A nanobody against bacterial serine acetyltransferase

The surface this nanobody covered on bacterial serine acetyltransferase was made of several loops and a few short strands. One side offered histidine, serine and asparagine side chains, and the other a patch of isoleucine and methionine, with a tryptophan and a tyrosine between them. All structures and binding outcomes here were computed, and none was measured in an experiment.

Target sequence: MSTKYGINLGNGSNIGRGIYLGHAYGINVNPKASLGENCNLHKGCTVGQENRGARKGAPTLGDRVWVGSGAVVVGSIVVGDDVMIAPNAFVNHDVPSHSIVIGNPCKVIHREDATAGYVENCINESSGLREISL

Starting nanobody: QVQLVESGGGLVQAGGSLRLSCAASGSTSSIPYMGWYRQAPGKERELVAAIIIRHGLPYYADSVKGRFTISRDNAKNTVYLQMNSLKPEDTAVYYCAAEDGREMTQYWGQGTQVTVSS

This is the structural model for those sequences.
Amino acid sequence: MSTKYGINLGNGSNIGRGIYLGHAYGINVNPKASLGENCNLHKGCTVGQENRGARKGAPTLGDRVWVGSGAVVVGSIVVGDDVMIAPNAFVNHDVPSHSIVIGNPCKVIHREDATAGYVENCINESSGLREISL
Amino acid sequence: QVQLVESGGGLVQAGGSLRLSCAASGSTSSIPYMGWYRQAPGKERELVAAIIIRHGLPYYADSVKGRFTISRDNAKNTVYLQMNSLKPEDTAVYYCAAEDGREMTQYWGQGTQVTVSS
Repeated sequence: MSTKYGINLGNGSNIGRGIYLGHAYGINVNPKASLGENCNLHKGCTVGQENRGARKGAPTLGDRVWVGSGAVVVGSIVVGDDVMIAPNAFVNHDVPSHSIVIGNPCKVIHREDATAGYVENCINESSGLREISL
Repeated sequence: QVQLVESGGGLVQAGGSLRLSCAASGSTSSIPYMGWYRQAPGKERELVAAIIIRHGLPYYADSVKGRFTISRDNAKNTVYLQMNSLKPEDTAVYYCAAEDGREMTQYWGQGTQVTVSS
């Protein structure tokens, strides 16, 4: 994985199709993390390993997870599908599908179609993969 | 590019009210999130209130629930923070932030001081 543009997608990560990184810098994804399809990762966010305790390990994120600027998702946790993680949120516990997550400590709010309008039409292999290949 | 300009800060007695404004300009057509953060001396910056634009969903930190109200004027690309029943512990620099959906990054204003005297 190249860090030329400040992007660190750890070697061996399981990342689904349609990931979108935009003009992102400072994005860090731990090699043991798993991300589903059509996830959007914003500048300065971290999907990271927890080194101690019951949540030791790296996160699993489902499909259509929108990770806002500066947000931190850490530990052996499961984030479901259709989850919007707001900027600078700190997530260290499981998050159900169809959620909006805000704050530190974070609050989880149920919302159908949480990522609608933000992750729409990203499941287009040509558009999503073009951002990465550049 | 998004530019944020805060206004409305100042000195107020405990129990009083202030209304902060944050006007967004520039490439504002795709802003999914706007929020108010505050930083007291010696403390880390914390989220106070936010609005998720497409859902119209407001969020409030527990410390301000029932006292603060976030709202948006769609015509002016402006969010407001109405702060009622102010306490000395609300003293901080208040920052407006917006998420730029196109560049997938967050922009910040320069901050406005709020001082609540006992």

Residues are numbered sequentially along each chain, without an antibody numbering scheme. At the start, the binder's CDR1 lay against target W66, A86, P87 and Y118, CDR2 covered the hydrophobic patch around target I100, and CDR3 reached target H42 and S69. Each variant was built on the best design so far, called the current lead, and compared with it.

The first mutation, I53L, changed a CDR2 residue that only grazed target Y118. In the prediction, this variant behaved as a severely compromised binder. Leucine grazed Y118 too, so the contacts did not explain the loss. Isoleucine's branch near the backbone may have helped shape the loop.

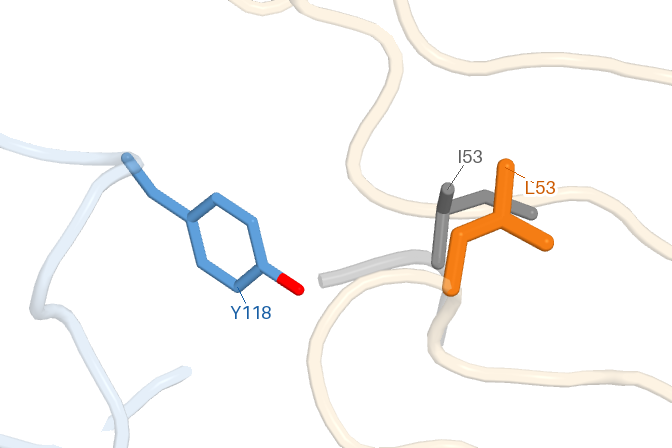
I53L beside target Y118, with the old side chain in gray, the new one in orange and the target in blue. The close-ups each come from a single predicted structure, whose polar contacts are dashed; only those that persist from model to model count as bonds in the text.

M104L+Q106V altered CDR3. Binder M104 had packed against target Y20, G22, N40 and H42, with backbone hydrogen bonds to K43 and S69. Binder Q106 had touched target P87 and hydrogen-bonded to N88 and, through its backbone, to S69. The pair seemed to diminish predicted affinity sharply. No reliable binding pose emerged, and neither mutation could be blamed alone.

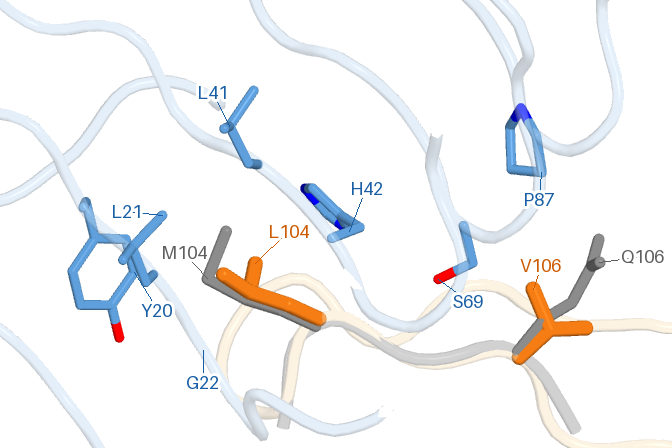
M104L+Q106V with target Y20, G22, H42, S69 and P87.

Y59F+E99T came next. Y59 in CDR2 had rested on target I102 and K107, while E99 in CDR3 had hydrogen-bonded to target H42 and S69 and packed against W66 and P87. Predicted affinity showed a steep decline from the current lead. The binder could not be placed with confidence. Threonine was probably too short to replace glutamate's bonds, although the missing tyrosine hydroxyl might also have mattered.

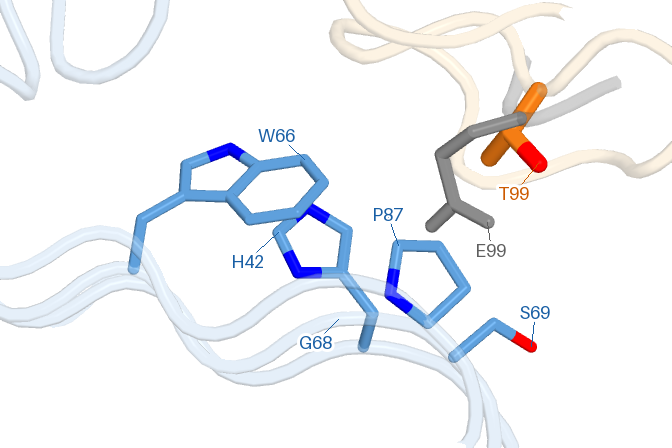
E99T among target H42, W66, S69 and P87.

Q106L changed only the glutamine that lay on target P87 and bonded to S69 and N88. With this mutation, the binder was predicted to bind the target better, and the variant became the current lead. Leucine gave up the N88 bond but kept the backbone bond to S69 and the packing on P87. A nonpolar side chain plausibly suited the proline ring well enough to outweigh one lost hydrogen bond.

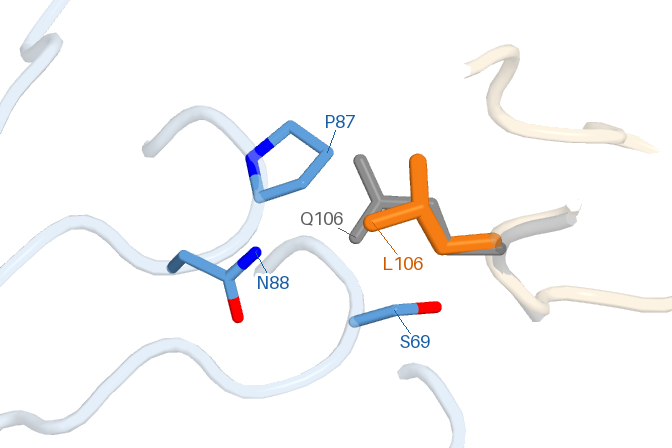
Q106L near target S69, P87 and N88.

L106E put an acid in place of that leucine on target P87. The variant behaved as a badly compromised binder in the model, with no dependable pose. Holding a charge against proline probably cost hydration that nothing at the site repaid.

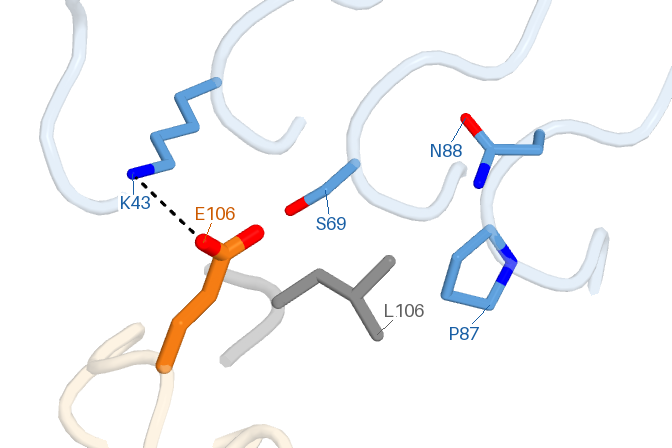
L106E near target K43, S69, P87 and N88.

Y33F+E103Q paired a CDR1 tyrosine that packed on target A86 and P87 with a CDR3 glutamate that had no steady contact. The pair seemed to enhance predicted affinity and was carried forward. F33 kept the same packing, and Q103 formed a hydrogen bond to target H23. Either that bond or a less polar ring on a nonpolar surface could have helped.

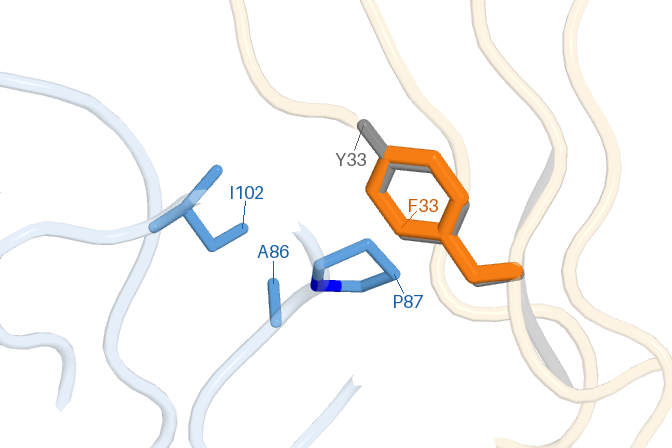
Y33F beside target A86, P87 and I102.

M34V+G56D changed residues in CDR1 and CDR2 that had no lasting contact with the target. The affinity prediction was an improvement over the current lead, and both mutations were kept. Neither new residue made steady contact either, leaving the gain unexplained. An effect on loop shape was possible, but could not be assigned to either mutation.

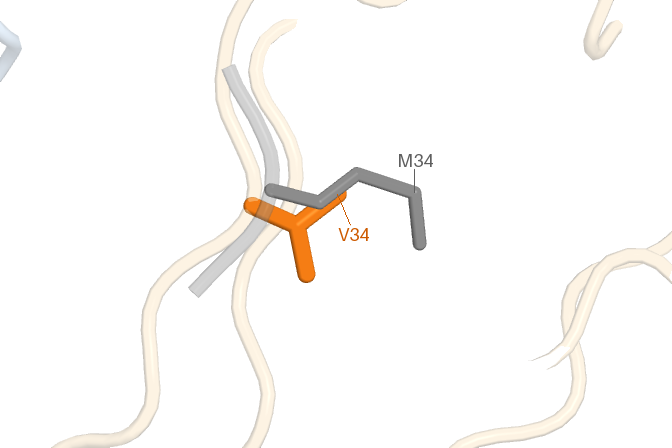
M34V, with no target residue close enough to be drawn.

Y59H placed a smaller, more polar ring where tyrosine had rested on target I102 and K107. With it, the binder was expected to bind about equally well, so the lead was unchanged. Histidine kept both contacts, although binder L57 lost target I100 and binder Y60 lost a backbone bond to target K107. A flat ring of either kind apparently sufficed.

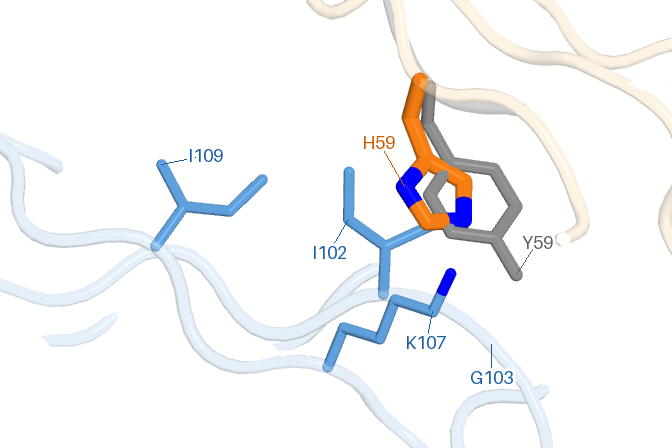
Y59H with target I102, G103, K107 and I109.

L57Y+T105Y introduced two tyrosines. L57 in CDR2 had packed on target I100 and I109, and T105 in CDR3 on target K43. The variant behaved as a weaker binder in the prediction. Y105 still touched K43, but Y57 reached only I109. The larger ring may have fitted the isoleucine patch poorly, though its effect was not isolated.

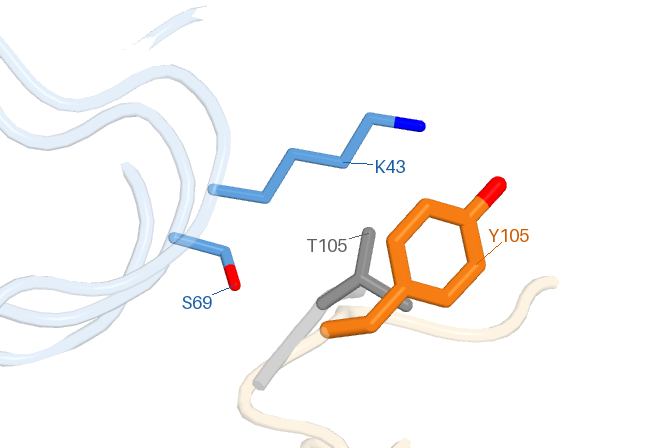
T105Y near target K43 and S69.

E99F replaced the glutamate that bonded to target H42 and S69 beside W66 and P87. It seemed to diminish predicted affinity greatly, and no credible pose was found. Phenylalanine might have been a natural partner for tryptophan and proline, but it could not accept hydrogen bonds, which this site appeared to need.

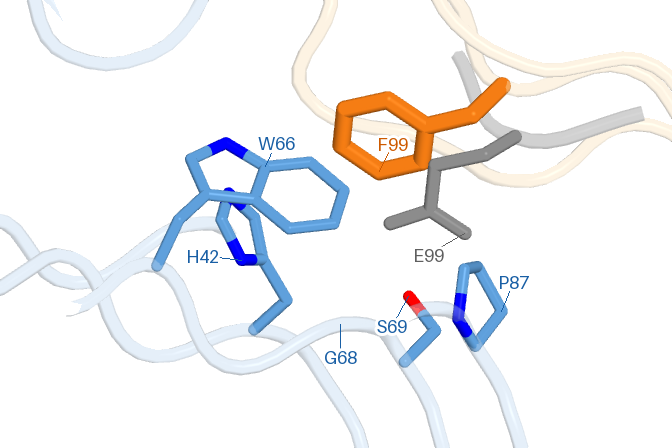
E99F among target H42, W66, S69 and P87.

E99H+M104W changed the same glutamate along with the methionine, which now lay across target Y20, G22, N40, L41 and H42. Computed affinity fell far below that of the current lead. H99 kept one bond to S69 but lost those to H42 and the S69 backbone. W104 bonded to Y20 and touched H23, but lost N40, L41 and the backbone pairing with target K43. Binder Y37 and L106 also lost their bonds to target N88 and S69, suggesting that the bulkier pair had displaced this side of the interface.

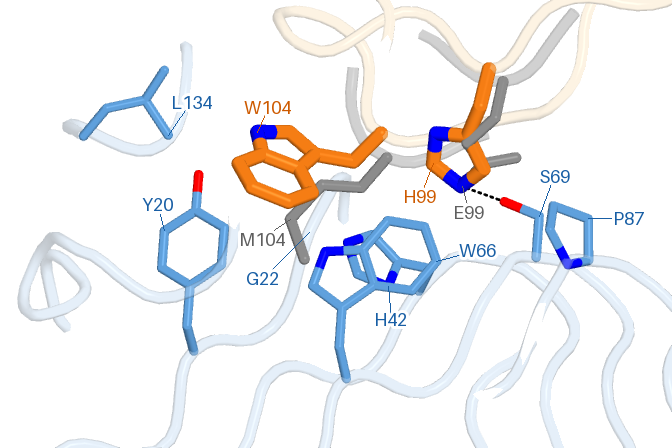
E99H+M104W with target Y20, G22, H42, W66, S69 and P87.

E99R reversed the charge facing target H42 and S69. With arginine there, the binder was predicted to bind far worse, and its position became uncertain. Arginine is longer than glutamate and donates hydrogen bonds instead of accepting them. Together with the other replacements, this pointed to a need for an acceptor of glutamate's size and reach.

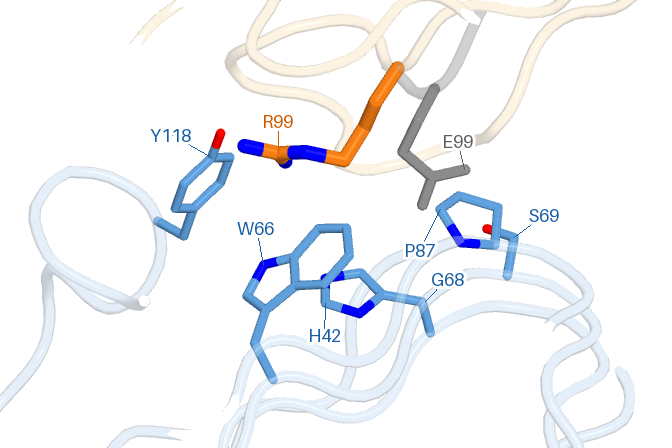
E99R among target H42, W66, S69, P87 and Y118.

R54Q+L106N changed two loops. R54 in CDR2 had packed on target G117 and Y118, bonding to the A116 backbone and, through its own backbone, to Y118. L106 had covered target P87. The variant behaved as a poorer binder in the model. Q54 held only Y118, and N106 kept its S69 bond but left P87. Binder F33 and L47 picked up target I102 as binder I52 lost it, while binder L57 and Y60 lost target I100 and K107. Either shortened side chain could have caused this shift.

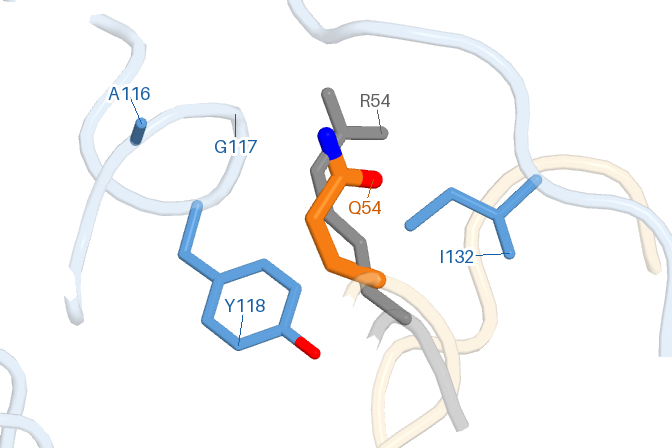
R54Q near target A116, G117 and Y118.

I52D+L57T made two CDR2 residues polar. I52 had packed on target M84, I100, I102 and Y118, and L57 on target I100 and I109. The pair seemed to cut predicted affinity drastically. D52 bonded to target Y118 and T57 to target R111, while binder H55 left target I100 and moved its bond from the backbone of A114 to that of D113. The new hydrogen bonds apparently could not pay for abandoning the hydrophobic patch.

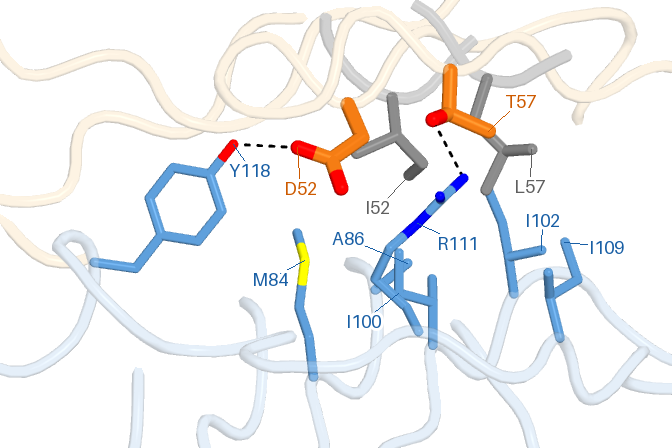
I52D+L57T with target M84, I100, I102, I109, R111 and Y118.

F33Y+Q103E restored two starting residues. F33 had packed on target A86 and P87, and Q103 by now only brushed target H23. Predicted affinity showed no real departure from the current lead, which was retained. Y33 and E103 made the same contacts as the residues they replaced. The pair's earlier benefit therefore seemed to depend on the rest of the design, and the H23 bond looked dispensable.

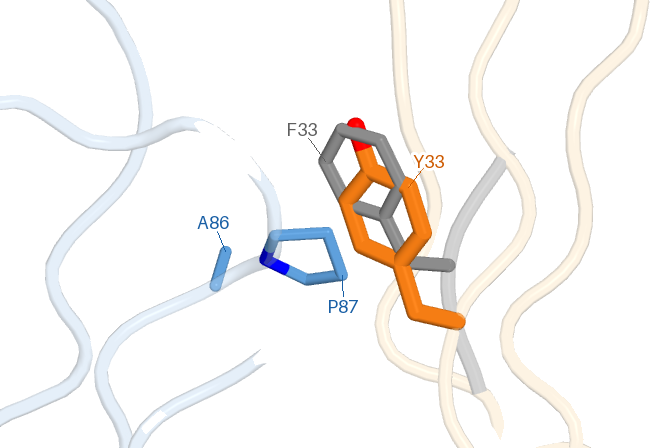
F33Y beside target A86 and P87.

L57Y+L106Y enlarged the leucine on target I100 and I109 and the leucine on target P87. With both mutations, the binder was expected to bind much worse. Y57 again missed I100, while Y106 touched target S69 and P87 but lost the backbone bond to S69. The ring at 106 may have pushed CDR3 out of place, adding to any cost at 57.

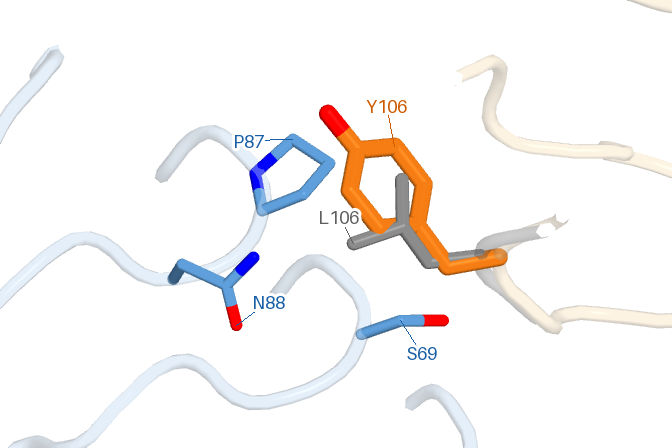
L106Y near target S69, P87 and N88.

Y59K put lysine in place of the ring lying on target I102 and K107. The variant behaved as a heavily compromised binder in the prediction. K59 touched target I102 and I109 but left K107, and binder Y60 lost its backbone bond there. The tolerated histidine had lost that bond too, so repulsion between the lysines or the absence of a ring was the likelier cause.

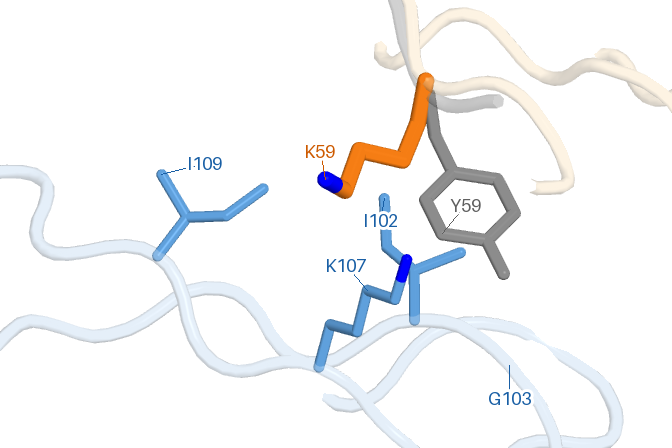
Y59K with target I102, G103, K107 and I109.

The best design overall carried Y33F+M34V+G56D+E103Q+Q106L. It was predicted to bind far better than the starting nanobody, with a confidently modelled interface.

Final nanobody: QVQLVESGGGLVQAGGSLRLSCAASGSTSSIPFVGWYRQAPGKERELVAAIIIRHDLPYYADSVKGRFTISRDNAKNTVYLQMNSLKPEDTAVYYCAAEDGRQMTLYWGQGTQVTVSS

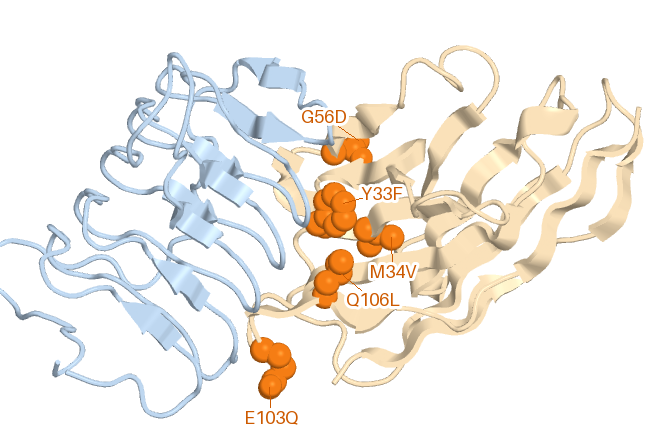
The final complex, with the target in pale blue, the binder in pale orange and the side chains that differ from the start as orange spheres.

For this target, the predictions favored a polar anchor flanked by well-fitted nonpolar side chains. Binder E99 supplied the anchor at target H42 and S69, and every variant replacing it fared far worse. Leucine was preferred at binder 106, against target P87. Binder I52 and L57 covered the patch around target I100, M104 lay against target H42, and R54 lay along target Y118, although changes at these four positions were only tested in pairs. Binder 59 accepted tyrosine or histidine beside target K107, and binder 33 accepted phenylalanine or tyrosine over target A86 and P87.

The predictions argued against charge on the proline, lysine beside target K107 and, less directly, polar residues on the hydrophobic patch or bulky rings at binder 57, 104 and 106. They also favored keeping I53 and the V34 and D56 pair, which mattered despite making little or no contact with the target.